The target was methylated-DNA--[protein]-cysteine S-methyltransferase, a repair protein that removes alkyl groups from guanine in DNA.

Target sequence: MNLKGTKFQIKVWNYLKKIPKGEIRTYLQVAKAIGKPKAHRAVANAIGKNPYAPKIPCHRVIRSDGGLGGYSGRGGIKTKLRLLRSEKVNI

The site combined a helical face, running from I77 to R85, with the loops around I24 and G66 and the chain's tail, ending at I91. The binder was an antibody Fv.

Starting sequences: VH: QVHLQQSGAELLRPGTSVKMSCKASGYSFDIYTLGWTKQRPGHGLEWIGDILLLLDDVNYNEKFKGKATLTADKSSSTAYMQFSSLTSEDSAIYYCARKEYSLDSDYYKYYWGQGTSVTVSS VL: DIILTQDELSNPVTSGESVSISCRSSKSLLSSNGNNRLNWFLQRPGQSPQLLIYLASNRASGVSDRFSGSGSGTDFTLEISRVKAEDVGVYYCQQFLSFPLTFGGGTKLEIK

Here is the predicted structure of the unmutated complex.
Amino acid sequence: MNLKGTKFQIKVWNYLKKIPKGEIRTYLQVAKAIGKPKAHRAVANAIGKNPYAPKIPCHRVIRSDGGLGGYSGRGGIKTKLRLLRSEKVNI
Amino acid sequence: QVHLQQSGAELLRPGTSVKMSCKASGYSFDIYTLGWTKQRPGHGLEWIGDILLLLDDVNYNEKFKGKATLTADKSSSTAYMQFSSLTSEDSAIYYCARKEYSLDSDYYKYYWGQGTSVTVSS
Amino acid sequence: DIILTQDELSNPVTSGESVSISCRSSKSLLSSNGNNRLNWFLQRPGQSPQLLIYLASNRASGVSDRFSGSGSGTDFTLEISRVKAEDVGVYYCQQFLSFPLTFGGGTKLEIK
């Protein structure tokens, strides 16, 4: 897949591809994983601009307080819940 | 402000079935799951299954597959649970419970109905 | 199935004292995002359960700051400070890491 975006966006999206089905991460965990632990707001923005959902699984990232956060893919938050539930993730 | 009103107590004979209801009222968020839980004296709480009401998507505890059927009527904001082939082991209080989600906050709400008492007489 | 074990309180608690209620899980409840998938509920006599603590340590809306949750992985604790008559009931932990959702056996709190 040839990703089109800023250097930072592509770094975030490449990490998201590595999150296994049935697992989830927080926005802070994503930021830490890409070596930018203080950039969790910028990470959230990059995730929100993911044009490759659900193939790049942004639905697998939620808030640290257990909140769902947004979903950039078709169908919005309803689709995020459907995907997580089908992957047997309880939130 | 969400209130879950469950149907009244049931006294039933073995081998019959029962359908109980759980009606939501008050202000609510768009996205929630509605679960059902069995409570027998001395046996604690046992999860039966849940339904994501908006999508009619149901998960069952394997123990209750074939025994329980979860459905919902979105227009009346009412969920239903039907139990078949009743035995004395089905005598319990059955609760519905609603877990709500919000996009705009770290808000986490969990509401329980008042319970429906089911007694299966021998 | 994930089994949750709760110890009994051996004696009624004196009003105004503190009490700790334990919940042990047969499997770690720590999800891949770092949240522990554990809730605490209180069921007062003759009432339905009420959520007290979610994700192991977060107080639900409207719950007194006398209640606090702690622990991670397999060992969890509910602390109740300055115990009052209204705290009487059965306390249940619940895991929601994996299906089926399961509850602990409950811990009864009584005041002498």

Binder residues carry HC or LC for the heavy or light chain, and all others belong to the target. Numbering is sequential along each chain rather than by an antibody scheme. Structures and effects alike were computed, each effect by comparing modelled interfaces, and nothing was measured. Each variant was built on the baseline, the best design up to that point.

Next to the starting baseline, the LC R37→W variant was predicted to bind far worse. The CDR-L1 arginine had donated a hydrogen bond to the backbone of N90 and lain against I91. With tryptophan, no reliable complex emerged. A rigid, bulky ring probably could not replace a flexible, charged side chain reaching toward the target's tail.

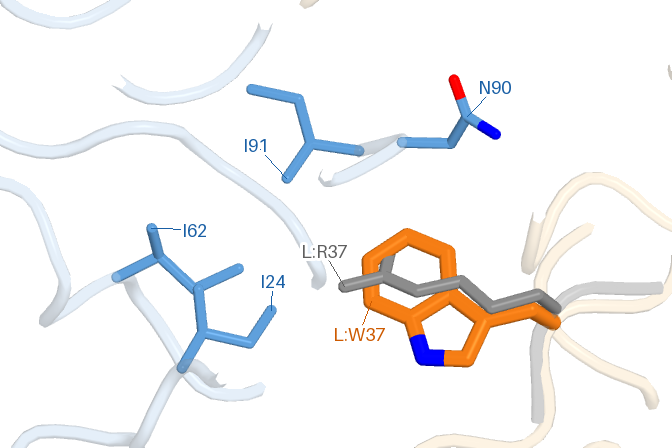
LC R37→W laid onto the earlier pose near I24, I62, N90 and I91, with the old side chain gray, the new one orange and target residues blue. Throughout, dashed lines are the polar contacts of just the one model drawn; the text counts only contacts that most of the models share.

Put simply, HC L103→E made the modelled binder hold the target more tightly. Leucine at this CDR-H3 position had touched I77, and glutamate kept that contact while reaching G69 and G70. A polar tip may suit the exposed backbone of a glycine-rich loop better than a hydrocarbon does. Elsewhere, HC L52 gained R82 and HC Y101 bonded to the I91 backbone, although HC D106 left D65 and some other hydrogen bonds lapsed. This variant became the baseline.

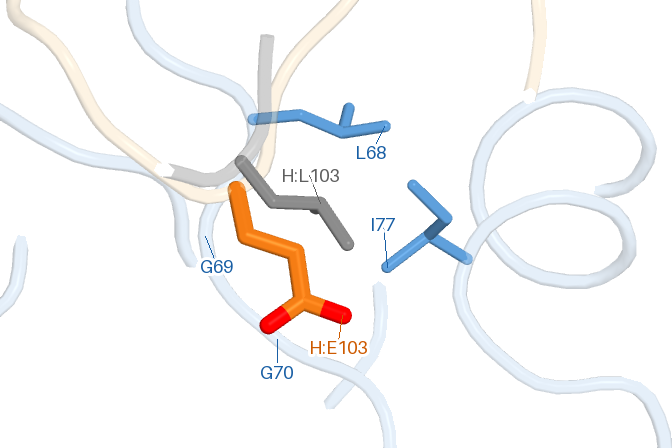
HC L103→E with L68, G69, G70 and I77.

HC L52→V, HC Y101→S and HC D104→Y together gave a far worse predicted binder, with no dependable pose. HC L52 had rested against L81, R82 and R85, and HC Y101 against L68, L81 and I91, while HC D104 only grazed R63. Shrinking the first two plausibly hollowed out the hydrophobic centre, but the new tyrosine could also have contributed.

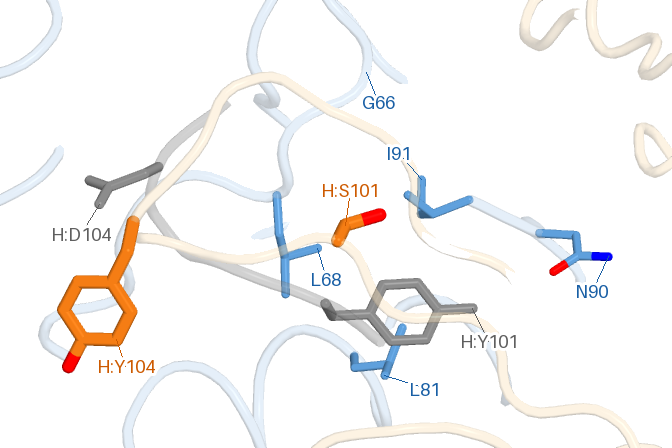
HC Y101→S and HC D104→Y laid onto the earlier pose, with G66, L68, L81, N90 and I91.

The bottom line on HC Y101→F with LC S32→T and LC L97→Y was poorer predicted binding. Phenylalanine kept the hydrophobic contacts but, lacking a hydroxyl, lost the bond to the I91 backbone. Threonine preserved the serine's contacts with E23 and I24 and added a backbone bond to Q29, while the new tyrosine only brushed N90. HC L52 also lost R82, and HC E103 lost G70. The cost could not be assigned to any one substitution.

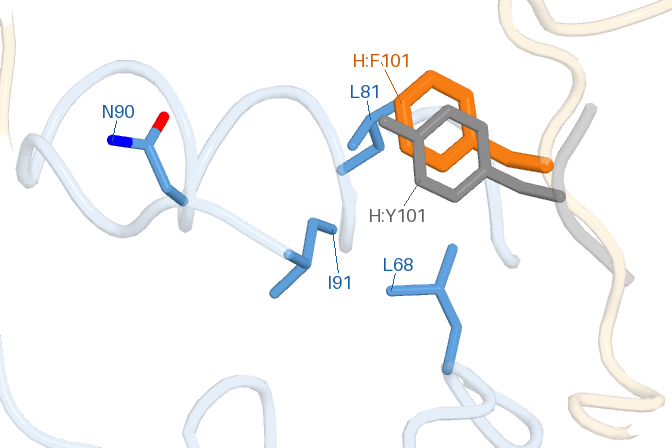
HC Y101→F with L68, L81, N90 and I91.

As for binding, the LC N33→D variant was predicted to be improved. The CDR-L1 asparagine had lain along I24, R25 and T26, with backbone hydrogen bonds to I24 and Q29. Aspartate gave up those bonds and sat against I24 and I62, while LC S32 bonded to Q29 and LC N35 to the S64 backbone. The negative charge may have suited a neighbourhood containing R25 and R63, though no salt bridge appeared. The substitution was carried forward.

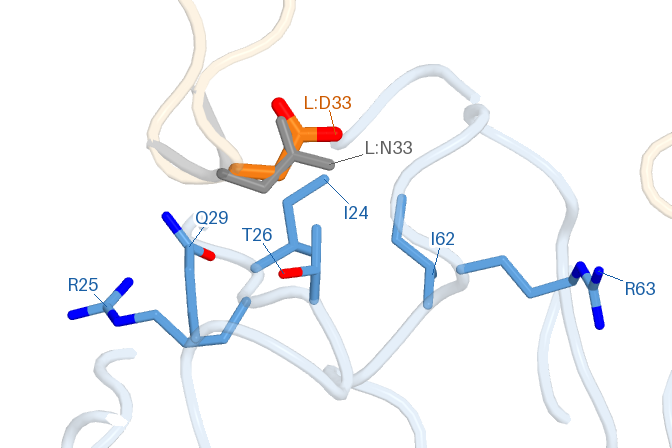
LC N33→D with I24, R25, T26, Q29, I62 and R63.

For this binder, combining HC T33→E, HC D106→A and LC F96→Y helped predicted binding. The CDR-H1 threonine had scarcely reached R85, whereas the longer glutamate formed a salt bridge with it. Alanine settled against D65, where the aspartate had made no steady contact and risked charge repulsion. The CDR-L3 tyrosine kept the backbone bond to N90 and the contact with I91 while adding packing against N90, and LC F99 gained K88. Each change made chemical sense, but the credit was shared, and all three entered the baseline.

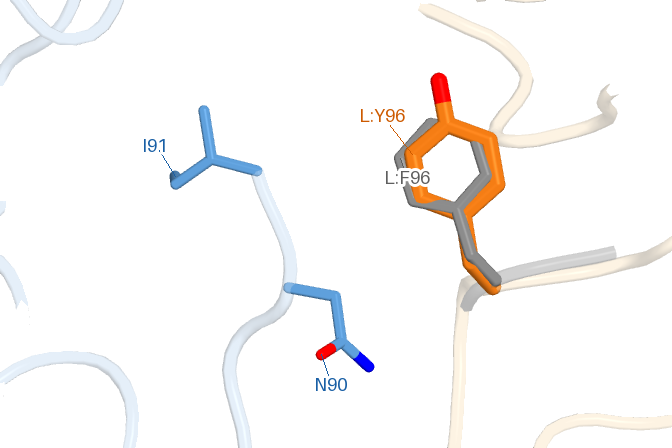
LC F96→Y with N90 and I91.

Compared with that baseline, the LC D33→S variant was expected to bind worse. Serine still touched I24, but LC N35 lost its bond to the S64 backbone. With asparagine and serine both trailing aspartate, the carboxylate seemed to matter, perhaps through its charge or by shaping CDR-L1.

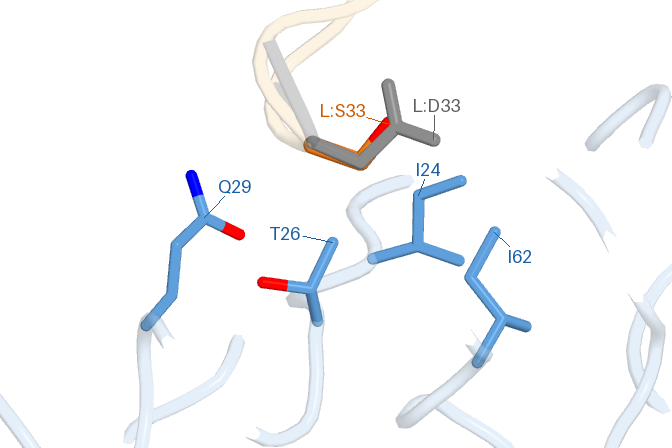
LC D33→S with I24, T26, Q29 and I62.

In short, HC N59→Q, LC Y96→W and LC L101→M left the modelled binder gripping far less tightly. The pose changed, and the glutamine met R41, away from the original site. LC Y96 had held N90 and I91, but tryptophan found no steady partner, and neither did the methionine. Since the other two positions had been peripheral, the larger ring was a plausible cause, though it was not tested alone.

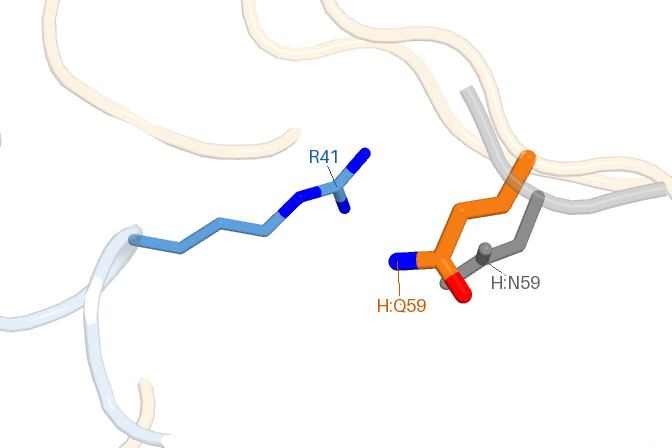
HC N59→Q near R41, with the old binder laid onto the new pose.

HC Y101→D produced a far worse binder in the prediction. The tyrosine had covered L68, L81 and I91, whereas aspartate ended up against A42, bonded to its backbone in a different pose. This lone substitution suggested that the hydrophobic patch needed a large ring and could not accommodate a small, charged group.

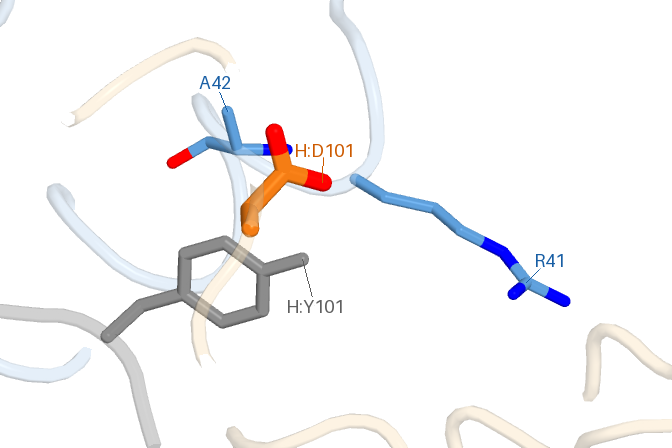
HC Y101→D near R41 and A42, with the old binder laid onto the new pose.

The verdict on LC D33→V, LC R37→Y and LC F99→Y was much poorer computed binding. Valine spread along I24, R25 and T26, and LC Y99 added a hydrogen bond to N90. LC Y37, however, lay against N90 and I91 without the arginine's backbone bond. LC S32 also lost E23, LC N35 lost S64 and LC Y96 lost I91. The new contacts apparently could not offset the removal of two charged residues whose separate replacement had already been costly.

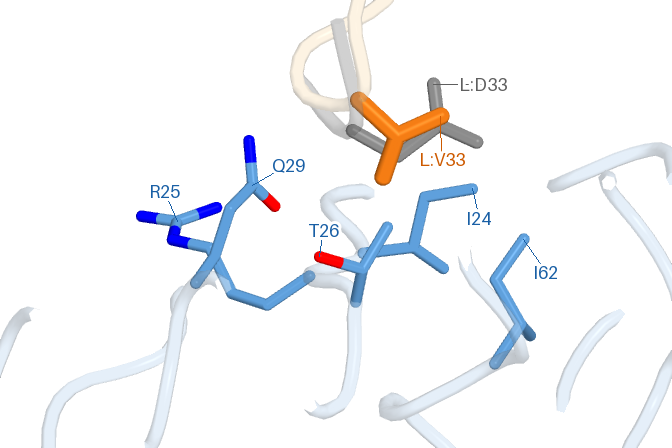
LC D33→V with I24, R25, T26, Q29 and I62.

In binding terms, the variant with HC V58→Q, HC Y108→V and LC N35→H was predicted to be essentially unchanged. HC position 58 stayed at the fringe of R85. Valine forfeited the tyrosine's hydrogen bonds to the backbones of G66 and I91, while histidine kept the asparagine's bond to S64 and added contact with D65. Loss and gain may have cancelled, or neither mattered much. The baseline stayed as it was.

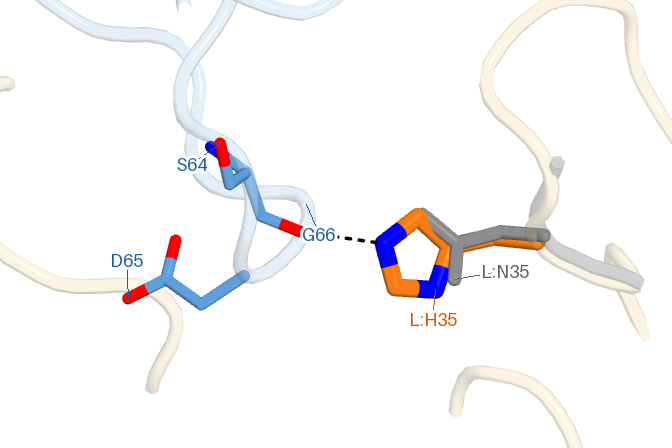
LC N35→H with S64, D65 and G66.

For this Fv, HC Y32→S was about neutral for modelled binding. Neither side chain made steady contact with the target, so this CDR-H1 ring seemed dispensable. The serine was not kept.

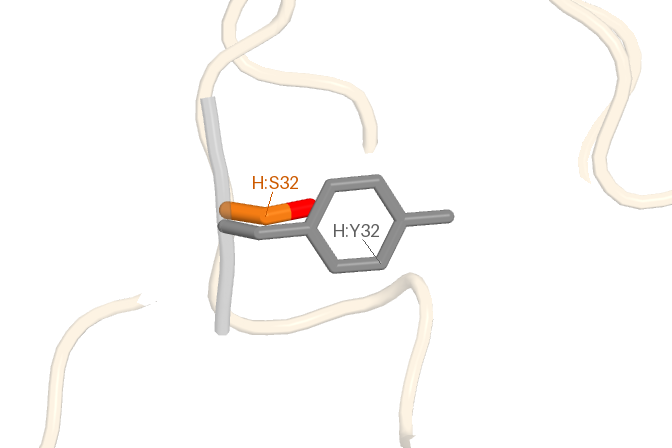
HC Y32→S, with no target residue close enough to be drawn.

Set against the baseline, the HC D50→A variant was predicted to bind about equally well. Alanine removed a CDR-H2 salt bridge to R85 and loosened some neighbouring contacts, but HC Y101 picked up a hydrogen bond to R85, HC L55 reached L81 and LC L97 bonded to N90. With HC E33 and HC D57 still present, the arginine probably had acidic partners to spare. The baseline retained aspartate.

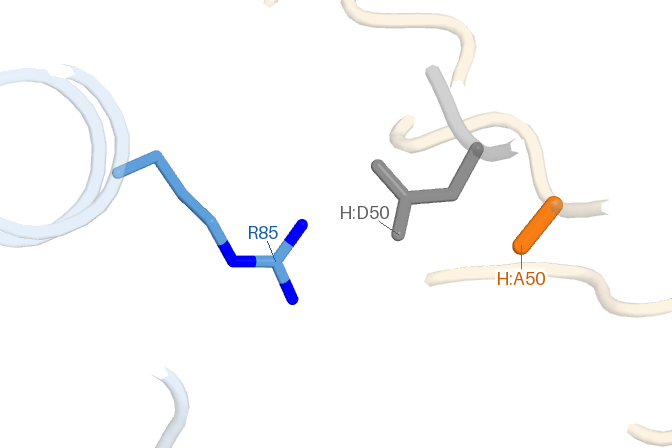
HC D50→A with R85.

Simply put, LC S98→T left the binder's expected grip much as before. The CDR-L3 serine had only skimmed N90, and threonine made no lasting contact, so the extra methyl had little to act on. It was not adopted.

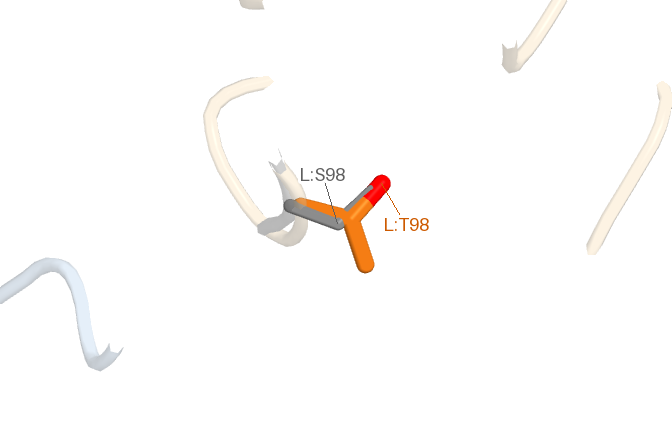
LC S98→T, with no target residue close enough to be drawn.

HC E33→D, HC I51→K and HC S102→I yielded a far worse predicted binder that could not be placed with confidence. The glutamate had been paired with R85, while the other two residues were marginal to R85 and I77, respectively. A shorter acid might have fallen short of the arginine, and lysine might have repelled it or disturbed the antibody's own packing. These possibilities could not be separated.

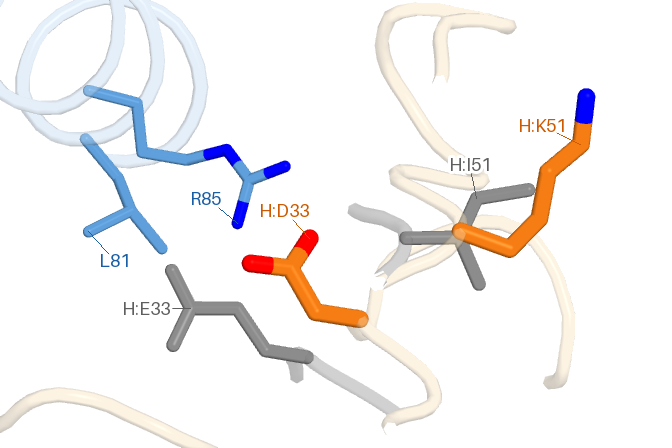
HC E33→D and HC I51→K laid onto the earlier pose, with L81 and R85.

The upshot of HC D57→N was that computed binding was largely unaffected. Asparagine traded the salt bridge to R85 for a neutral hydrogen bond and kept the backbone bond, while HC L54 gained K78. Here too, one acid around R85 appeared expendable while the others remained. The baseline was unchanged.

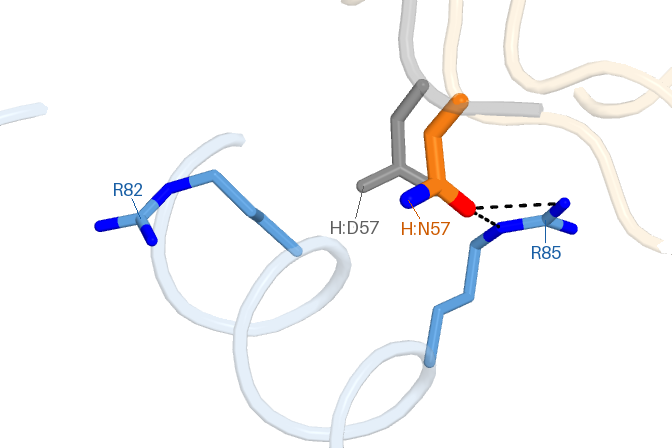
HC D57→N with R82 and R85.

Binding-wise, the HC K109→L variant was predicted to be impaired. Neither residue at this CDR-H3 position steadily touched the target, and the only contact lost was between HC L52 and R82. The contacts did not really explain the result, and an indirect effect on loop shape was only a guess.

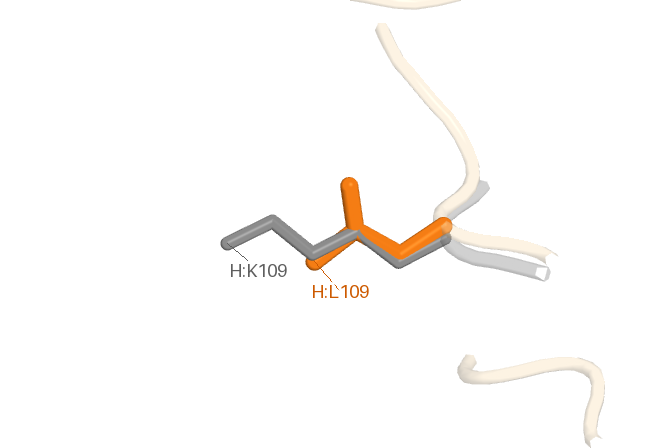
HC K109→L, with no target residue close enough to be drawn.

The best design overall carried HC T33→E, HC L103→E, HC D106→A, LC N33→D and LC F96→Y. It was predicted to bind far better than the start, with a confidently modelled interface.

Final sequences: VH: QVHLQQSGAELLRPGTSVKMSCKASGYSFDIYELGWTKQRPGHGLEWIGDILLLLDDVNYNEKFKGKATLTADKSSSTAYMQFSSLTSEDSAIYYCARKEYSEDSAYYKYYWGQGTSVTVSS VL: DIILTQDELSNPVTSGESVSISCRSSKSLLSSDGNNRLNWFLQRPGQSPQLLIYLASNRASGVSDRFSGSGSGTDFTLEISRVKAEDVGVYYCQQYLSFPLTFGGGTKLEIK

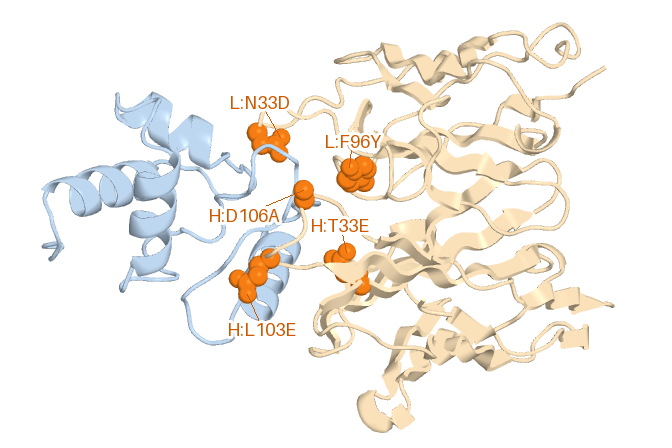
The whole final complex, with the target pale blue, the binder pale orange and side chains that differ from the start as orange spheres.

The predictions favored a hydrophobic centre with polar partners around it. That meant tyrosine at HC 101 over L68, L81 and I91, with HC I31, HC L52 and HC L55 lining the helix. R85 was best served by an acidic surround including HC E33, although either HC D50 or HC D57 could be neutralized alone. The target's tail favored arginine at LC 37, bonded to the N90 backbone, flanked by LC Y96 and LC F99. At the loops, glutamate was preferred at HC 103 beside G70 and I77, and aspartate at LC 33 beside I24. Alanine at HC 106, facing D65, was supported only as part of a combination.

The models argued against a small acid at HC 101, aromatic rings at LC 37, neutral replacements at LC 33 and, less certainly, tryptophan at LC 96 or shorter side chains at HC 33 and HC 52. Peripheral positions such as HC 32 and LC 98 tolerated change, but HC K109 showed that a residue with no steady target contact could still be worth keeping.